Client: A binder to this RelE/ParE family toxin from Mucilaginibacter faces a mixed surface, with hydrophobic side chains lying among both acidic and basic ones. How can a nanobody match that?

The target: MDEFEIFWSDEARKTFVEVIEYLEYKWTIKEINDFISRTDSILIKIRTNPFLFQQHKNDPSIRQAVLHPNVSLLYRVTDDQKIIFLLTFWDNRQDSERLKIE

The starting nanobody: QVQLQESGGGLVQAGGSLRLSCAAAGRTRFLRTMGWFRQAPGKEREFVGTMNLRSGSTYYADSVKGRFIISRDNAKNTVYLQMNSLKPEDTAVYYCAASYLYRRTRQDFLYWGQGTQVTVSS

Predicted structure:
Amino acid sequence: MDEFEIFWSDEARKTFVEVIEYLEYKWTIKEINDFISRTDSILIKIRTNPFLFQQHKNDPSIRQAVLHPNVSLLYRVTDDQKIIFLLTFWDNRQDSERLKIE
Amino acid sequence: QVQLQESGGGLVQAGGSLRLSCAAAGRTRFLRTMGWFRQAPGKEREFVGTMNLRSGSTYYADSVKGRFIISRDNAKNTVYLQMNSLKPEDTAVYYCAASYLYRRTRQDFLYWGQGTQVTVSS
Repeated sequence: MDEFEIFWSDEARKTFVEVIEYLEYKWTIKEINDFISRTDSILIKIRTNPFLFQQHKNDPSIRQAVLHPNVSLLYRVTDDQKIIFLLTFWDNRQDSERLKIE
Repeated sequence: QVQLQESGGGLVQAGGSLRLSCAAAGRTRFLRTMGWFRQAPGKEREFVGTMNLRSGSTYYADSVKGRFIISRDNAKNTVYLQMNSLKPEDTAVYYCAASYLYRRTRQDFLYWGQGTQVTVSS
């Protein structure tokens, strides 16, 4: 089976940590663990099915996986190279015009 | 934020043993994985082994299975790499790594120590 290789952008690394630190302040330990577990599950799923989740409305090369009502993972798929590039962990209510292509 | 500090590196003769330590500080409560990577001069950083911090389960690269053992302190936040039957090919800088995820690839690790040198002489 062909699996895609996942690469983390610097922005994705930073924002993932920021979400966890924010959740520690606002959420229970269980909620933070559930978020971590869902993220892990989604990363497993997209390695074999990178188009499982919907396209981002402003850029069809970008996919959006909802991790929590307020947090989504945005990632880009380069199908011919079998690469998934994690872009950011994004607040679902933020204006998508601020997202720029790397 | 998580800070990782390796210690225990040094010079050892082939066939000998060495124990590395990695102390984690900071926001360690949600870490799921800690592990070890190594890098010889001019080579890419390679996987050595990991521990699932919830279950205690370990997983090793084929090149070190049966010789290296990952363990942890019951007081938590410190993992060890017991290296036995060392060979000159084990010479490298050893890095501790940590992640909030159970994934074991290099790209999944978010925090890294500065490394500790292990030199195995013949």

Consultant: Every structure and binding outcome here is computed, not measured. Numbering runs sequentially along each chain, not by an antibody scheme. The site is mostly helical, with a short strand at target residues Ile6 to Trp8. The binder reaches it mainly through CDR1, around position 30, and CDR3, from Tyr100 to Leu110.

Client: Is complex formation favoured or disfavoured by R29F?

Consultant: Neither; predicted formation is about the same. Both side chains rest against target Ile29, and the binder keeps Arg29.

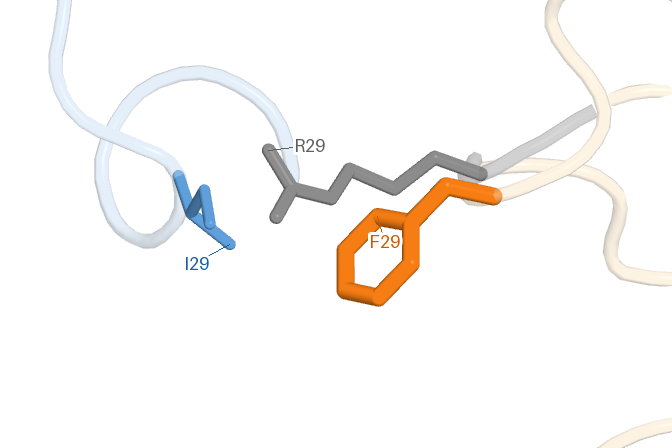
R29F beside target Ile29, with the old side chain gray, the new one orange and the target's residues blue. In every panel, a dashed line is a polar contact in that particular model; a bond that most other predictions lack is treated as absent in the text.

Client: Could R27H/F30V give the binder a tighter hold?

Consultant: No, a looser hold is predicted. Binder Arg27's salt bridge to target Glu24 becomes a hydrogen bond. Val30 touches target Ile20 but loses Phe30's contacts with Ile29, Ile32, Asn33 and Ile36. Either loss could be responsible.

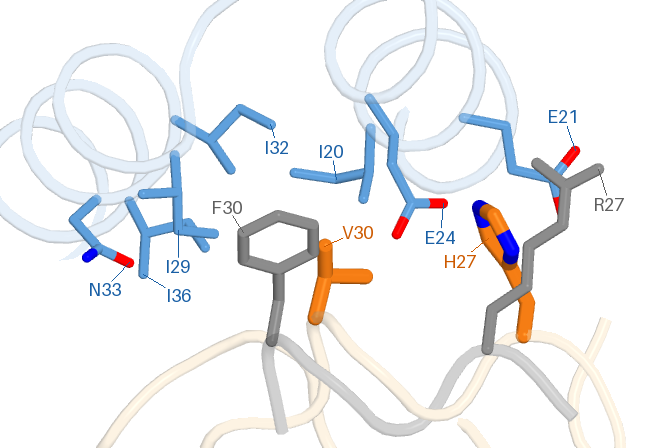
R27H/F30V with target Glu24, Ile29, Ile32 and Ile36.

Client: Would R103M/D108A/F109M bind better or worse than the best design so far?

Consultant: Better, by prediction, so all three carry forward. Binder Arg103 sits near target Arg47, a like charge; methionine removes that likely repulsion and lies against target Ile6 and Leu43. Ala108 settles onto target Trp8, while Met109 loses a backbone hydrogen bond to target Arg13. Binder Arg32 also gains a salt bridge to target Asp40. No replacement can be credited alone.

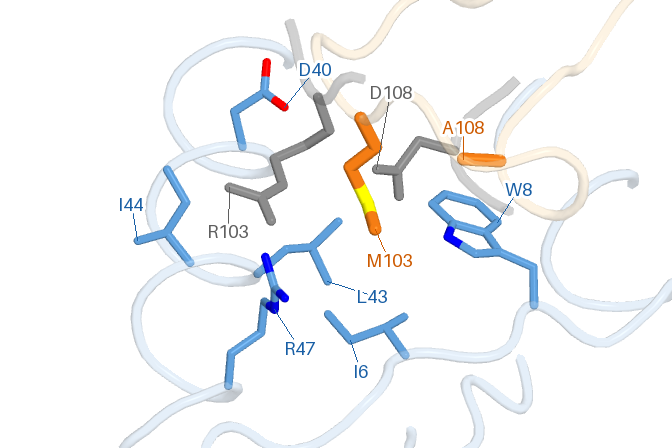
R103M/D108A with target Ile6, Trp8, Leu43 and Arg47.

Client: Does M103Y favour or disfavour the complex?

Consultant: Neither, in the model. Tyrosine keeps target Ile6 and Leu43 and also reaches Arg47, without evident benefit. Met103 stays.

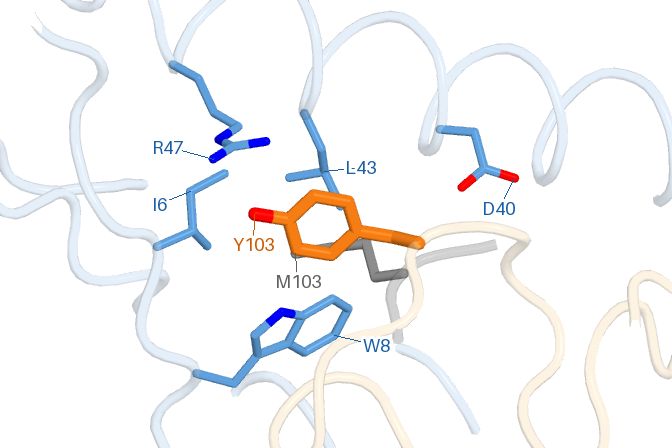
M103Y with target Ile6, Leu43 and Arg47.

Client: Could L101Y/Y102N tighten the hold?

Consultant: No, a far looser hold is expected. Binder Leu101 nestles among target Trp8, Phe16, Thr39 and Asp40, and Tyr102 also leans on that aspartate. The mutant cannot be placed reliably, so crowding at 101 and lost packing at 102 are only guesses.

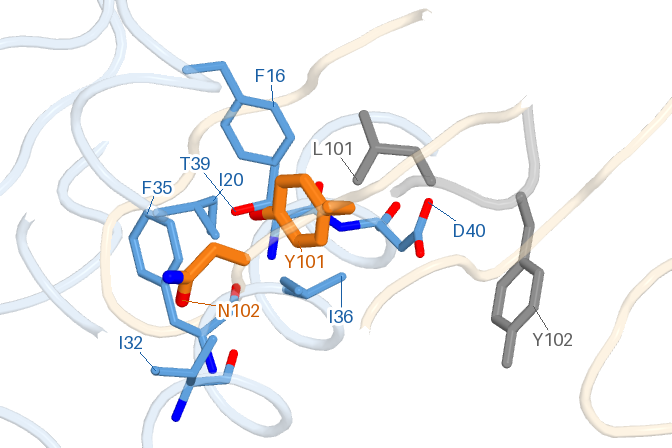
L101Y/Y102N laid onto the earlier pose, with target Phe16, Thr39 and Asp40.

Client: Would the M103I mutant bind better or worse?

Consultant: About the same, as computed, so it is not kept. Isoleucine retains target Leu43 and trades Ile6 for Asp40 and Ile44, while some CDR1 contacts go. The position seems to accept several uncharged shapes.

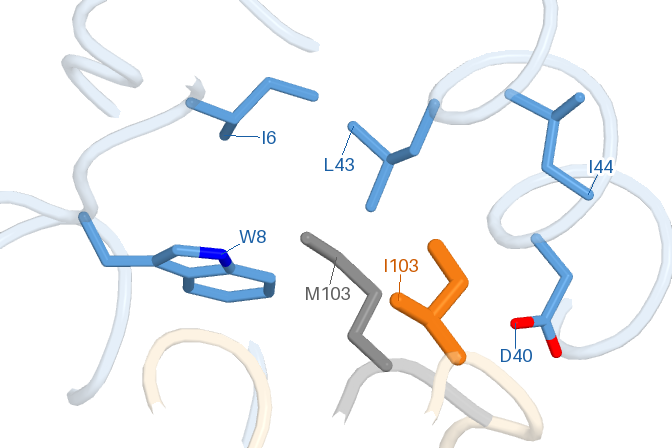
M103I with target Ile6, Asp40, Leu43 and Ile44.

Client: Is complex formation favoured or disfavoured by R29K/R32Y?

Consultant: Strongly disfavoured in the prediction, with no dependable binding arrangement. Binder Arg29 only contacts target Ile29, whereas Arg32 hydrogen-bonds to target Asn33 and Ser37 and pairs with Asp40. Tyrosine lacks the charge for that pairing, making R32Y the likelier cause, though it is not isolated.

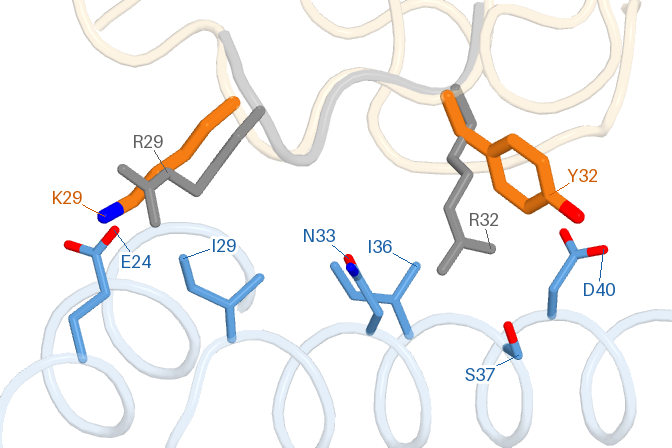
R29K/R32Y with target Ile29, Asn33, Ser37 and Asp40.

Client: Could R32Y/M103F/L110W give a firmer hold?

Consultant: No, the predicted hold is much looser, and the mutant's position is uncertain. Binder Arg32 is again missing, and tryptophan may be too bulky where Leu110 meets target Arg13, Phe16 and Val17. Phe103's part cannot be separated out.

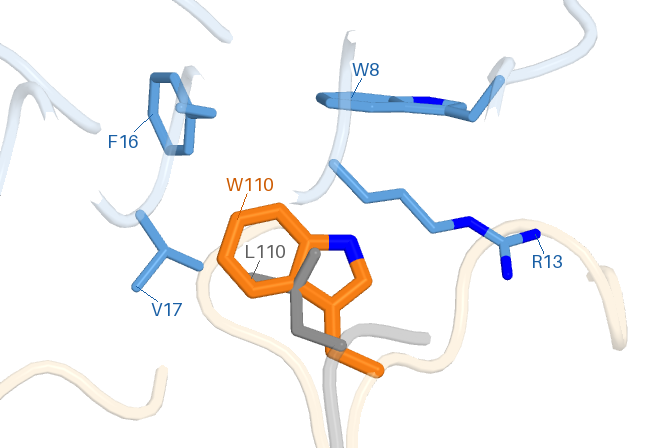
L110W with target Trp8, Arg13, Phe16 and Val17.

Client: Would R27Y/Y102N/A108L bind better or worse than the best design so far?

Consultant: Far worse, by prediction, with no trustworthy placement. It removes the charge that pairs with target Glu24 and the ring lying on Asp40, and adds bulk beside Trp8. Any of these might matter.

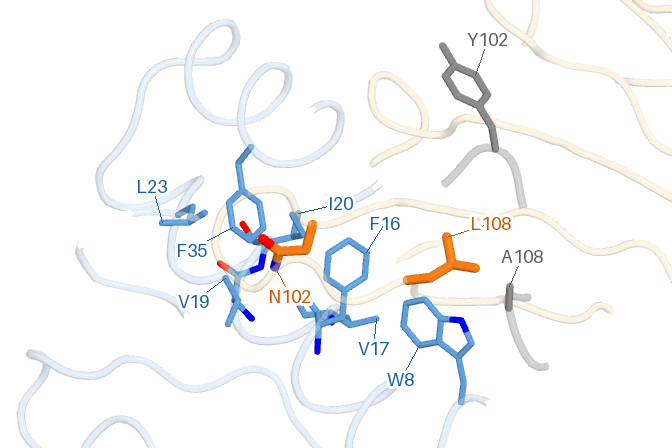
Y102N/A108L laid onto the earlier pose, with target Trp8, Phe16 and Ile20.

Client: Does L110V favour or disfavour complex formation?

Consultant: Neither; the modelled outcome is similar, and Leu110 stays. Valine keeps target Arg13 and Val17 but misses Phe16. Binder Arg32 also loses its salt bridge to target Asp40, so neither contact appears essential.

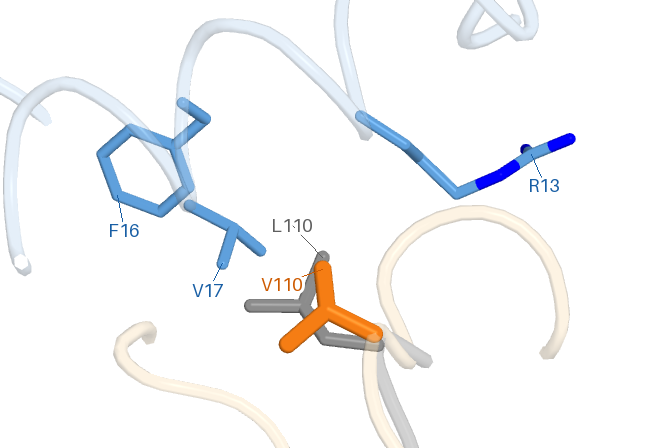
L110V with target Arg13, Phe16 and Val17.

Client: Could S99T/T105D give a tighter hold?

Consultant: Yes, a tighter hold is predicted, and both carry forward. Binder Thr105 has no lasting contact, but Asp105 forms a salt bridge with target Arg47. Binder Gln107 gains hydrogen bonds to target Trp8 and Arg13, although CDR1 loses some packing. The charge pair is a plausible cause, but Thr99, itself without steady contact, could help indirectly.

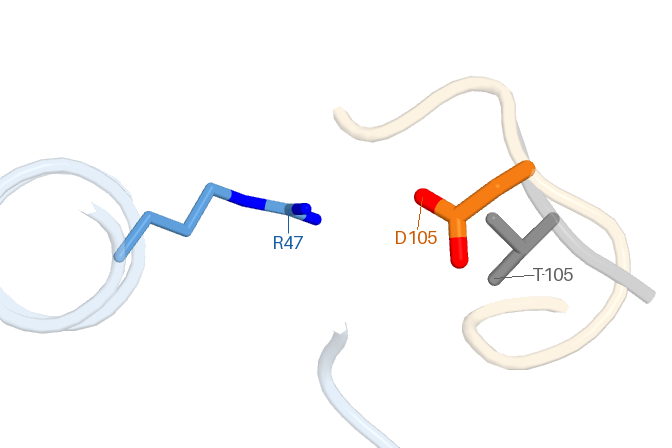
T105D with target Arg47.

Client: Would the D105I/M109F mutant bind better or worse?

Consultant: Worse, as modelled. Isoleucine gives up the bridge to target Arg47, and target Arg13 loses hydrogen bonds to binder Gln107 and the backbone at 109. Both sites may contribute.

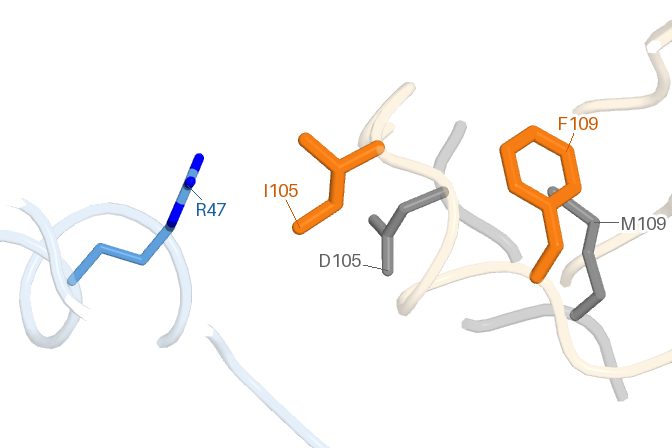
D105I/M109F with target Arg47.

Client: Is the complex favoured or disfavoured by Y100M/L101W?

Consultant: Heavily disfavoured in the prediction. Met100 keeps target Phe16 and Ile20, swapping Val17 for Ile36, and Trp101 adds target Leu43 to leucine's contacts. However, binder Tyr102 loses its packing and Gln107 loses hydrogen bonds. Perhaps the altered shapes unsettle the rest of the loop.

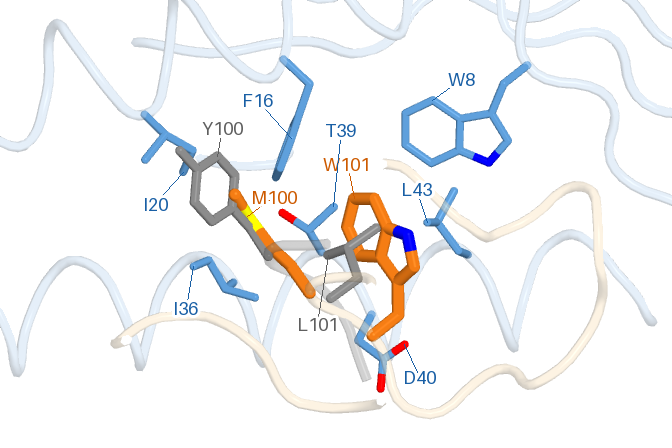
Y100M/L101W with target Trp8, Phe16, Ile20, Ile36 and Leu43.

Client: Could F30G/Y100D strengthen the hold?

Consultant: No, the computed hold is far looser. Glycine abandons Phe30's packing on target Glu24, Ile32 and Ile36. Asp100 leaves target Phe16, Val17 and Ile20 and pairs with Arg13, with the binder sitting differently. That salt bridge apparently cannot repay the loss of both rings.

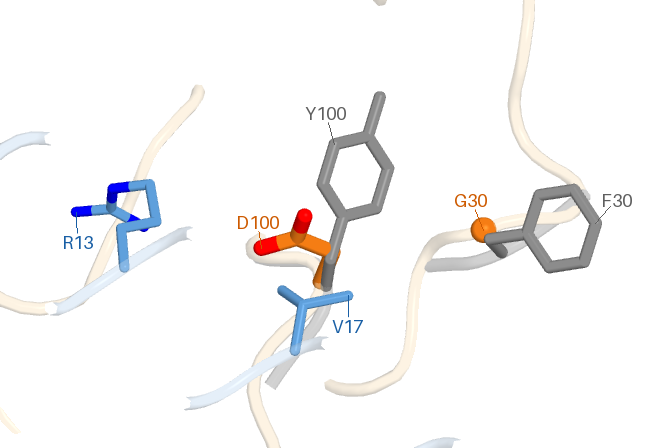
F30G/Y100D with target Arg13 and Val17, the old binder laid onto the new pose.

Client: Would Q107S bind better or worse than the best design so far?

Consultant: Better, by prediction, and it is kept. Serine preserves contact with target Phe7, the hydrogen bond to Trp8's backbone and its own backbone bond to Arg13. It gives up glutamine's side-chain bond to Arg13 but packs against Trp8. CDR1 regains contacts, while binder Met103 leaves target Leu43 and Met109 loses its backbone bond. The shorter side chain may fit the strand more snugly.

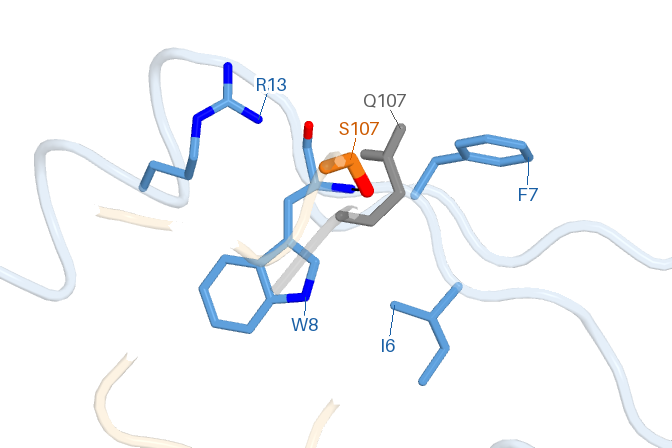
Q107S with target Ile6, Phe7, Trp8 and Arg13.

Client: Does M109D favour or disfavour complex formation?

Consultant: It is predicted to disfavour it greatly. Either residue only grazes target Arg13, so direct contacts do not explain this. Elsewhere, binder Tyr100 loses target Ile20 and Met103 shifts from target Trp8 to Leu43, suggesting an indirect effect.

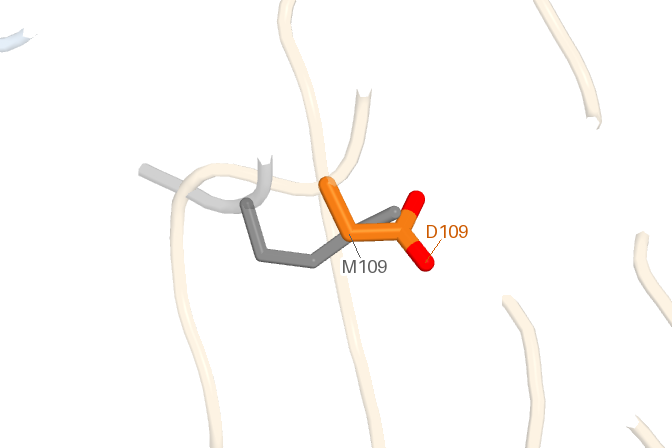
M109D, with no target residue close enough to draw.

Client: Could Y100R/D105L give the binder a tighter hold?

Consultant: No, a looser one is expected. Arg100 gains a salt bridge with target Glu24 but loses Phe16, and Leu105 trades the bridge to target Arg47 for contact with Ile6. Binder Arg27 also loses its pairing with target Glu21. The losses seem to outweigh the gains.

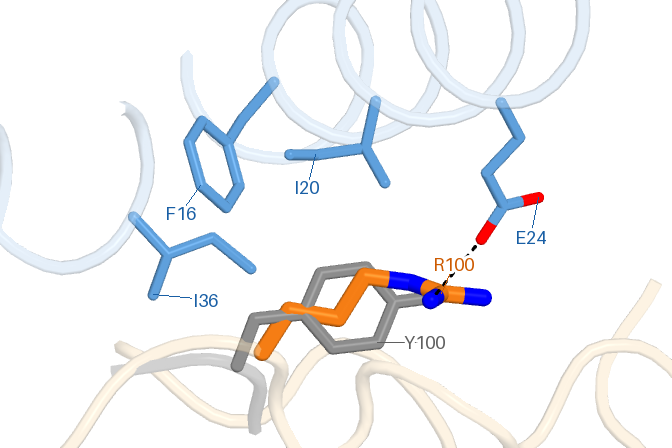
Y100R with target Phe16, Ile20, Glu24 and Ile36.

Client: Which design is best overall?

Consultant: The one carrying S99T/R103M/T105D/Q107S/D108A/F109M. It is predicted to bind far better than the start, with a confidently modelled interface.

Its sequence: QVQLQESGGGLVQAGGSLRLSCAAAGRTRFLRTMGWFRQAPGKEREFVGTMNLRSGSTYYADSVKGRFIISRDNAKNTVYLQMNSLKPEDTAVYYCAATYLYMRDRSAMLYWGQGTQVTVSS

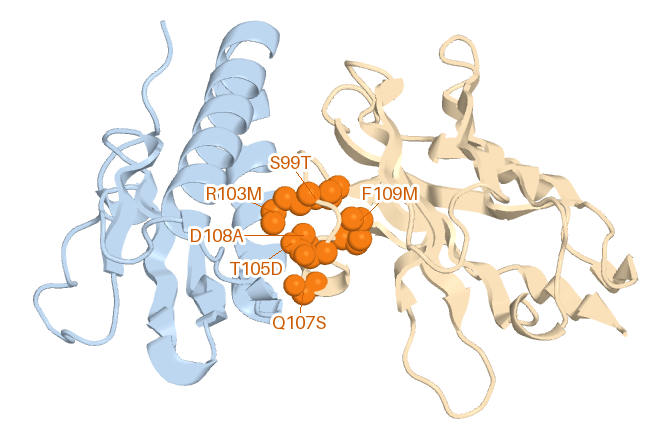
The final complex, with the target pale blue, the binder pale orange and side chains that differ from the start as orange spheres.

Client: So what does this target want from a binder?

Consultant: The predictions favour a hydrophobic centre flanked by matched charges. Binder Phe30, Tyr100, Leu101 and leucine or valine at 110 cover the helical face, with Tyr102 against target Asp40. Binder Arg27 meets target Glu21 and Glu24, binder Arg32 meets Asn33, Ser37 and Asp40, and binder Asp105 meets Arg47. Near the strand, the models favour small residues, Ser107 and Ala108, and an uncharged side chain such as methionine at 103.

They argue against aspartate at 109 and, less certainly because those replacements come in groups, against large rings at 101 or 110, tyrosine at 32, losing the rings at 30, 100 or 102, and removing the charge at 105.